User: The target is a bacterial PAC domain-containing protein.

Target sequence: MDILSSVMSMKLDLYGQMDTQDPDTGAIKKEWNYIDTIYCSAKGLISNTISARSSDRQLLDNRYKNEQFIQIRTIEKLNMRHKIKNLRNKENKYIWTELDYPTETPTVFEIVGVTPITDPFGTIIGYNSTAKRSENQEIGI

Starting minibinder: SEEEEEAFLREIVRAIVELALAKGLGSLEEAKEYARGWYYLLRQFADDPDELFVGVEDVEDFLDLTREVFEEVMAERAAQ

Predicted starting complex, target first:
């Protein structure tokens, strides 16, 4: 039994950036292709690094207006060439969405940092990724 | 069901004990120290810790369960 994967019930759709060459023009274009659906545990960034003081908290909230960060824990190692879509709980309910009235669509995130997760004695058992809301919410096909 | 949840937690604790043994942590005290670290990791990673830790209110309850499972595993290995 893999201990971490057994307690991770959320899922995400993983997209990778690929460079392809147009055979007619030779131009390089960047495309996002579905790689896999993987299990994860994801939480909004609740900050011990964002001050709990009421005045500082209000200033930080204004500075991060329109930005959204989350922490994503996976067995698989992610990287900055990945985007995340359709993050959902075990009931397949989307947790983070974009409202474009009247439609809600799952938020697309991009990976901005990755650190290993170790067991109590230092063995790498998974990865903790910091992800932010992607500026481009449409994944190019 | 609560019975399925208790069995699931017990399976997790068994996996922890077996990992400890595979790492050469063959005494109860070594296995408990390893399990102590896993308790806090599981609290951090689980989507719903209260659902996971049925019947376990704190780390000492978790370590009591670890001792029970350790004794079972060691008895099984001795019978082989």
């Amino acid at each position: 039994m893999d201990i971490l994967s057994s307690v991770m019930s959320m899922k995400l759709d993983l997209y990778g950036q690929m460079d392809t060459q147009d055979p007619d023009t030779g131009a390089i274009k960047k495309e996002w292709n579905y790689i896999d659906t993987i299990y994860c545990s994801a939480k909004g960034l609740i900050s011990n690094t964002i001050s709990a003081r009421s005045s500082d908290r209000q200033l930080l909230d204004n500075r991060y207006k329109n930005e959204q960060f989350i922490q994503i824990r996976t067995i698989e190692k992610l990287n900055m060439r990945h985007k995340i879509k359709n993050l959902r709980n075990k009931e397949n309910k989307y947790i983070w969405t974009e409202l474009d009235y009247p439609t809600e669509t799952p938020t697309v995130f991009e990976i901005v940092g990755v650190t290993p997760i170790t067991d109590p004695f230092g063995t790498i058992i998974g990865y903790n990724s910091t992800a932010k809301r992607s500026e481009n919410q449409e994944i190019g096909i | 069901s609560e019975e399925e949840e208790e069995a699931f937690l017990r399976e997790i604790v068994r996996a922890i004990v077996e990992l400890a043994l595979a790492k050469g942590l063959g005494s109860l005290e070594e296995a408990k120290e390893y399990a102590r670290g896993w308790y806090y990791l599981l609290r951090q990673f689980a989507d719903d810790p209260d659902e996971l830790f049925v019947g376990v209110e704190d780390v000492e309850d978790f370590l009591d369960l670890t001792r029970e499972v350790f004794e079972e595993v060691m008895a099984e290995r001795a019978a082989q």

Advisor: The structures are computed, so every effect on binding is a prediction rather than a measurement.

User: What does D47T/A79H do to the binder?

Advisor: Binder Asp47 hydrogen-bonds to target Ser9, Met10 and Ser41, while Ala79 has no lasting contact. The pair is predicted to be harmless, and the starting sequence remains the working design. Thr47 bonds to target Val7, Ser9 and Ser41 and rests against Met10, apparently standing in for aspartate. His79 stays unengaged.

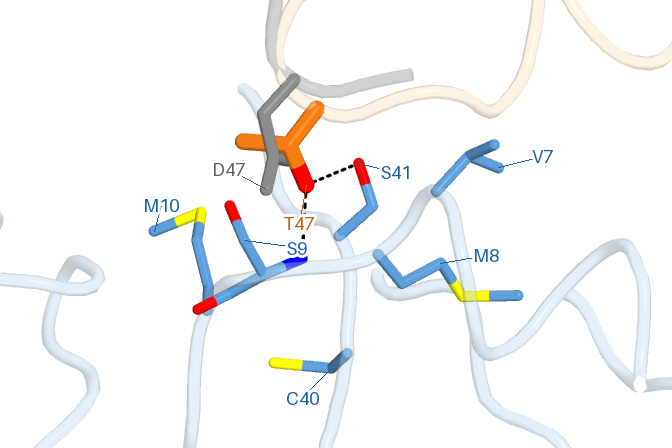
D47T beside target Val7, Ser9, Met10 and Ser41, with the old side chain gray, the new one orange and target residues blue. Each close-up shows one of several predicted models, with close polar atoms joined by dashes; some don't hold up in repeat predictions, and the text doesn't count them.

User: And E11Y/E51T?

Advisor: Binder Glu11 grazes target Met1, and Glu51 forms a salt bridge with target Lys90. Predicted affinity holds about steady, and neither replacement is kept. Tyr11 lies against Met1 while Thr51 loses the bridge, so gain and loss may cancel.

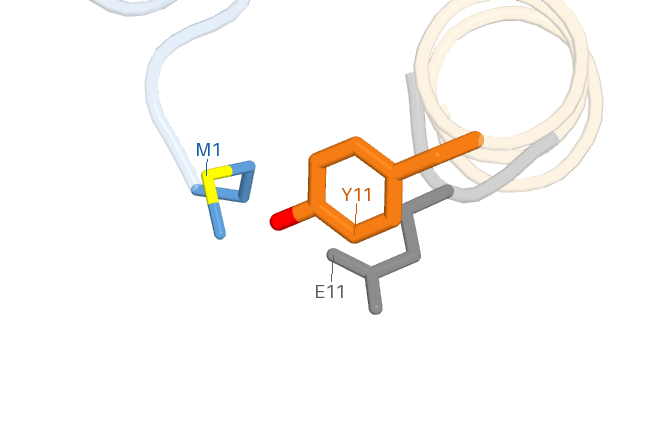
E11Y beside target Met1.

User: What about I12V/W38Y?

Advisor: Binder Ile12 makes only glancing contacts, whereas Trp38 spans target Ile3, Leu4, Asp119, Pro120 and Ile125. This variant is a poorer predicted binder. Val12 remains marginal, and Tyr38 misses Leu4, suggesting that the smaller ring underfills this largely nonpolar patch.

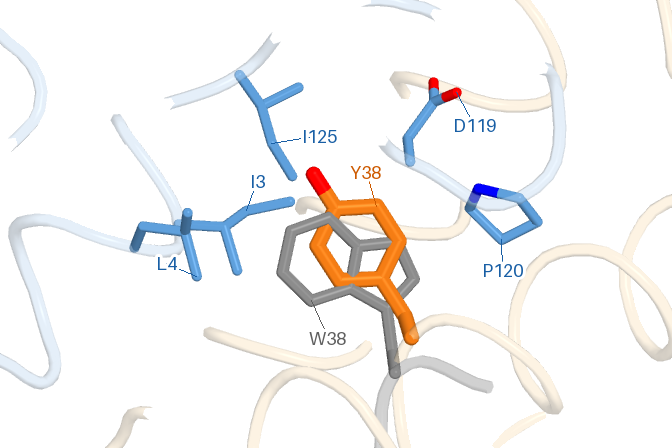
W38Y among target Ile3, Leu4, Asp119, Pro120 and Ile125.

User: How does L41V/F45L fare?

Advisor: In the binder's second helix, Leu41 meets target Asp119 and Pro120, and Phe45 meets target Leu4, Arg73, Ile117 and Ser41. Predicted affinity falls. Leu45 keeps those partners, but Val41 only brushes target Thr118. Both smaller side chains probably bury less surface.

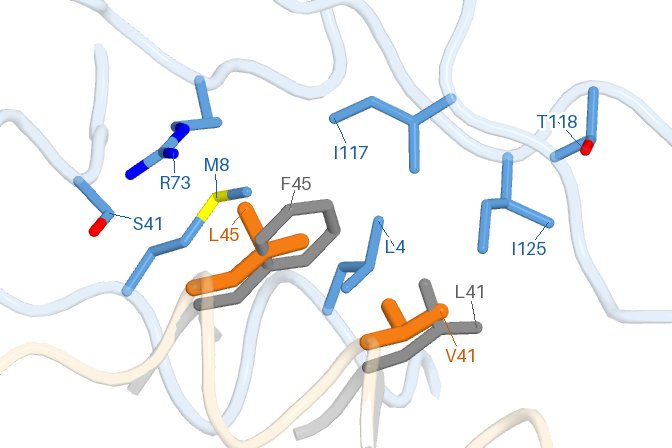
L41V/F45L near target Leu4, Arg73, Ile117 and Thr118.

User: What happens with A15G/L41F?

Advisor: Binder Ala15 touches target Met1 and Ile3, and Leu41 touches target Asp119 and Pro120. The pair is predicted to be very damaging. No reliable bound arrangement emerges, so contacts cannot explain it. Glycine might loosen the first helix, or phenylalanine might be too bulky.

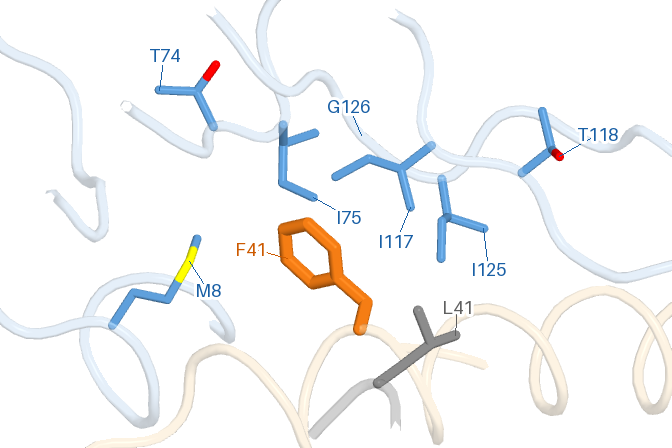
L41F near target Met8, Ile117, Thr118 and Ile125.

User: And F8Q/L41R?

Advisor: Binder Phe8 rests on target Ser6, and Leu41 on target Asp119 and Pro120. These replacements are expected to hurt. Gln8 makes little contact, Arg41 meets target Ile125, and the binder shifts, detaching its Lys23 from target Asp119 and Thr123. Polar groups may suit these packing positions poorly.

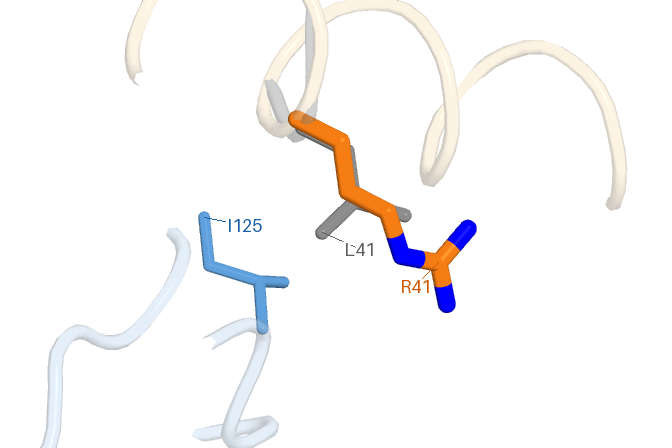
L41R beside target Ile125, with the old binder overlaid on the new pose.

User: What does F45M/D47N do?

Advisor: Binder Phe45 lies against target Leu4, Arg73 and Ile117, and Asp47 bonds to target Ser9, Met10 and Ser41. Predicted affinity falls. Met45 retains its partners, but Asn47 hydrogen-bonds only to Ser9. The thinner network or the missing aromatic ring could be responsible.

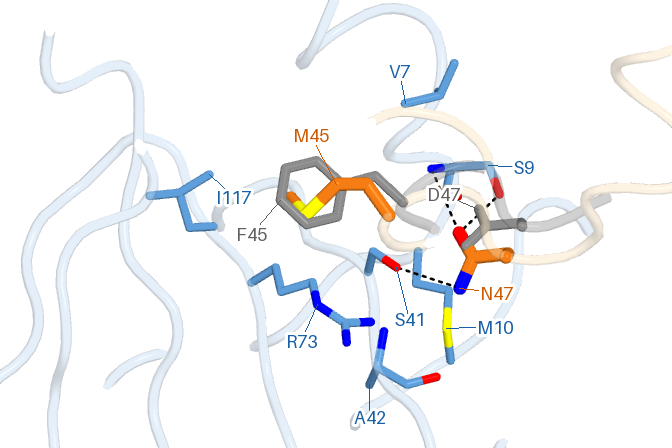
F45M/D47N near target Ser9, Met10, Ser41, Arg73 and Ile117.

User: How about A15V/D47I?

Advisor: Binder Ala15 sits against target Met1 and Ile3, and Asp47 bonds to target Ser9, Met10 and Ser41. This is a much poorer predicted binder. Val15 keeps both neighbours, while Ile47 touches Met10 and Ser41 without hydrogen bonds, probably leaving polar groups covered but unsatisfied.

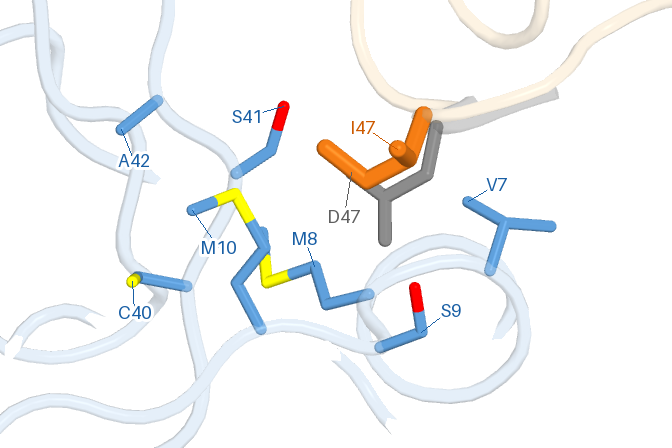
D47I beside target Ser9, Met10 and Ser41.

User: And L41I/D47T?

Advisor: Binder Leu41 contacts target Asp119 and Pro120, and Asp47 bonds to target Ser9, Met10 and Ser41. Predicted affinity rises, and this becomes the working design. Ile41 trades Pro120 for target Ile125, Thr47 bonds to target Val7, Ser9 and Ser41, and binder Phe45 gains target Met8 and Gly126. Since D47T is neutral alongside A79H, isoleucine's shape may be the difference, alone or together with threonine.

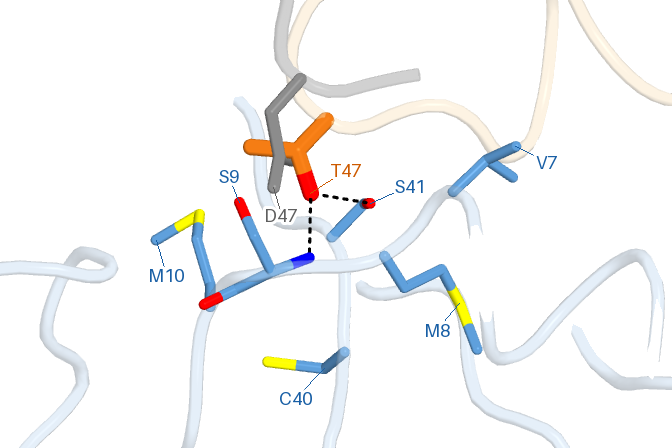
D47T beside target Val7, Ser9, Met10 and Ser41.

User: What about A46R/L52V?

Advisor: Binder loop residues Ala46 and Leu52 both nestle against target Val7. The pair is predicted to be very harmful. Arg46 only grazes Val7, Val52 loses contact, and binder Thr47 loses its bonds to the target backbone at Val7 and Ser9, suggesting a displaced loop.

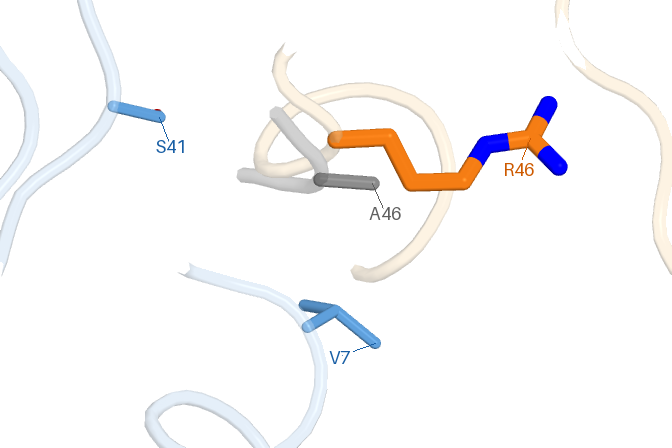
A46R near target Val7 and Ser41.

User: How does K23F/T47V fare?

Advisor: Binder Lys23 leans on target Phe121, and Thr47 bonds to target Val7, Ser9 and Ser41. Predicted affinity falls sharply. Phe23 still meets Phe121, but Val47 makes none of those bonds. Valine is about threonine's size, so the missing hydroxyl is a plausible cause, though it is not isolated.

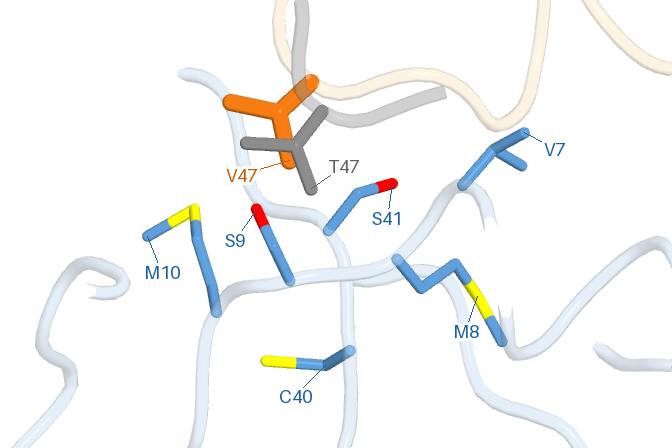
T47V beside target Val7, Ser9, Met10 and Ser41.

User: And K23R/A46E?

Advisor: Binder Lys23 touches target Phe121, and Ala46 touches target Val7. The combination is expected to hurt badly. Arg23 gains a salt bridge to target Asp119 and a hydrogen bond to Thr123, but Glu46 hardly reaches Val7, and binder Thr47 loses its Val7 and Ser9 bonds. Disturbing the loop seems to outweigh the gains.

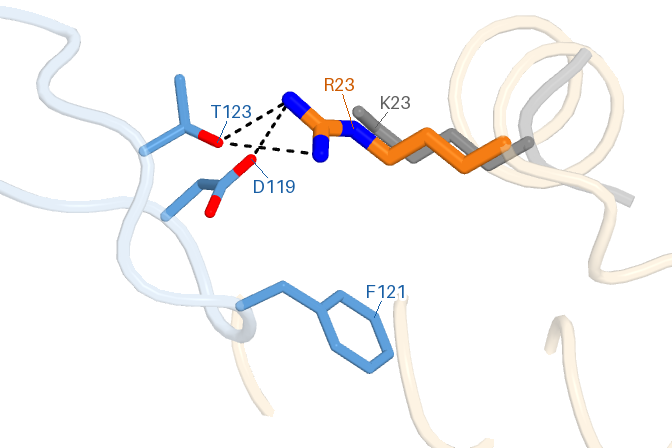
K23R near target Asp119, Phe121 and Thr123.

User: What happens with R43E/T47E?

Advisor: Binder Arg43 skims target Lys43, and Thr47 bonds to target Val7, Ser9 and Ser41. This variant is a far poorer predicted binder. The backbone of binder Glu43 bonds to target Lys43, while Glu47 bonds to Val7 and Ser9 but loses Ser41. Glutamate may be too long for this niche.

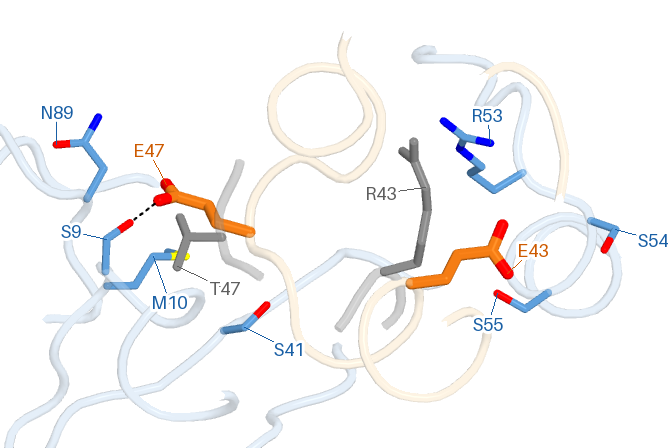
R43E/T47E with target Ser9, Met10, Ser41 and Arg53.

User: How about F8W/A46L?

Advisor: Binder Phe8 meets target Ser6, and Ala46 meets target Val7. The pair is predicted to be harmful. Trp8 adds target Met1 and Leu46 retains Val7, yet binder Thr47 loses its backbone bond to Val7. Even nonpolar bulk may push the loop away.

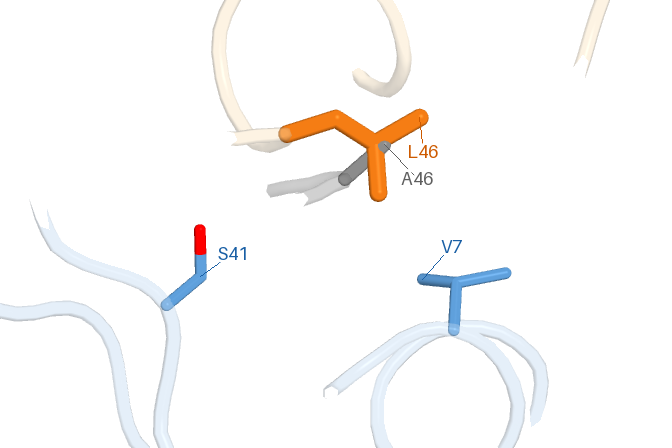
A46L near target Val7 and Ser41.

User: And F8L/A46K?

Advisor: Again binder Phe8 and Ala46 start against target Ser6 and Val7, respectively. Predicted affinity falls steeply. Leu8 makes only faint contact, Lys46 leaves Val7 and bonds through its backbone to target Lys43, and binder Thr47 loses its Val7 and Ser9 bonds. Crowding of the loop would fit this too.

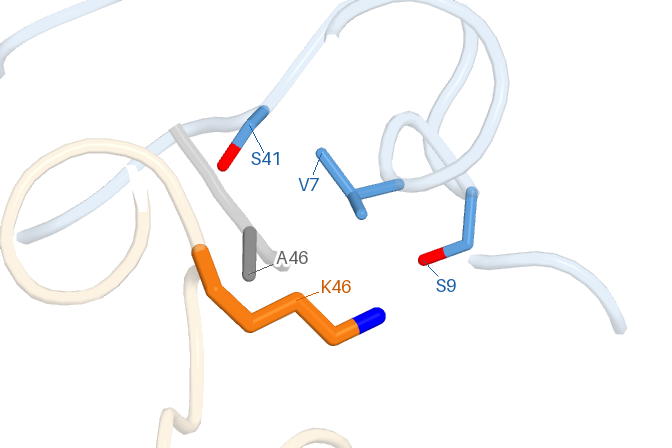
A46K near target Val7, Ser9 and Ser41.

User: What does E11V/L25A do?

Advisor: Binder Glu11, in the first helix, brushes target Met1, and loop residue Leu25 rests on target Phe121. The pair is predicted to be helpful and joins the working design. Val11 settles against Met1, while Ala25 has no lasting contact. Nonpolar packing may contribute, but Tyr11 also reaches Met1 in a neutral variant, so the contacts leave the cause open.

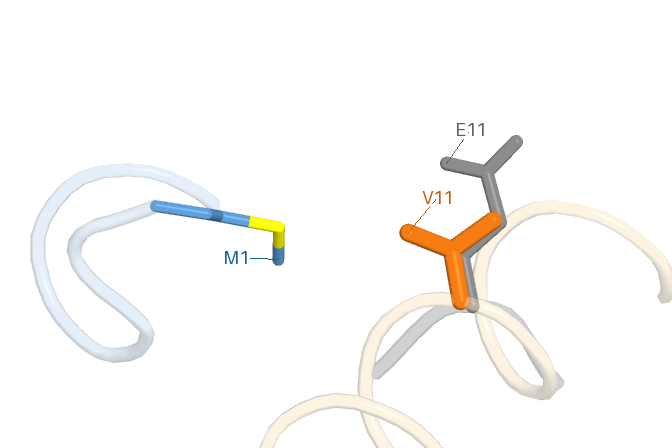
E11V beside target Met1.

User: What about L42F/E51D?

Advisor: Binder Leu42 touches target Val7, and Glu51 pairs with target Lys90. These replacements are predicted to be highly damaging. Phe42 adds target Ile3, but binder Phe45 loses target Leu4, Met8 and Gly126, and Asp51 scarcely reaches Lys90. The new ring may dislodge Phe45. Losing the salt bridge is a less likely cause, since E11Y/E51T is predicted to be tolerated.

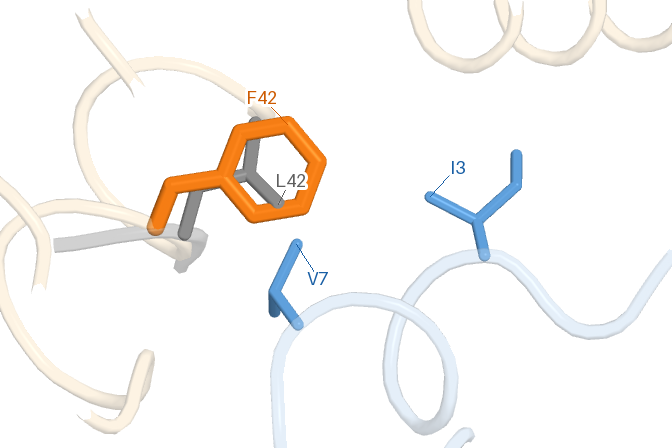
L42F beside target Ile3 and Val7.

User: Which design is best overall, and what does this target want?

Advisor: The working design, carrying E11V/L25A/L41I/D47T, is a far better predicted binder than the start, with a confidently modelled interface.

Final sequence: SEEEEEAFLRVIVRAIVELALAKGAGSLEEAKEYARGWYYILRQFATDPDELFVGVEDVEDFLDLTREVFEEVMAERAAQ

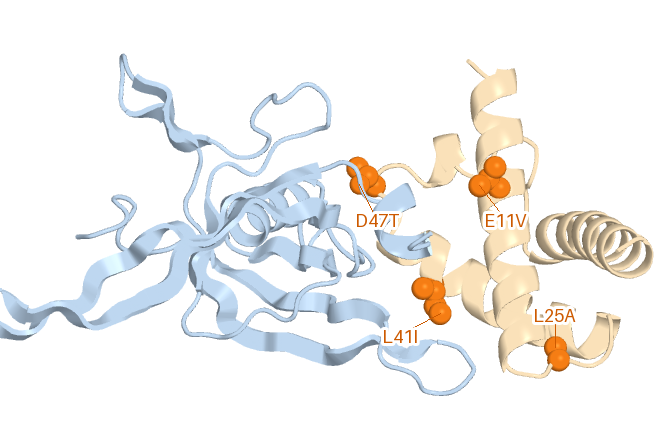
The final complex, with the target pale blue, the binder pale orange and side chains differing from the start as orange spheres.

The predictions favor a hydrophobic face on the binder's second helix, with aromatic Trp38 over target Ile3, Leu4, Pro120 and Ile125, and Phe45 against target Leu4, Met8, Arg73 and Ile117. Between them belong medium aliphatic residues, Ile41 on target Ile125 and Leu42 on target Val7.

In the following loop, they favor small Ala46 and nonpolar Leu52 against target Val7, plus a short hydrogen-bonding residue at 47, threonine or aspartate, linking target Ser9 and Ser41. Elsewhere, binder Val11 covers target Met1, and binder Lys23 and Tyr34 offer polar partners to target Asp119.

Because the replacements come in pairs, individual preferences remain inferences. Still, the predictions argue against shrinking binder residues 38 or 45, enlarging 42 or 46, putting valine, phenylalanine or arginine at 41, and placing asparagine, glutamate or a purely nonpolar side chain at 47.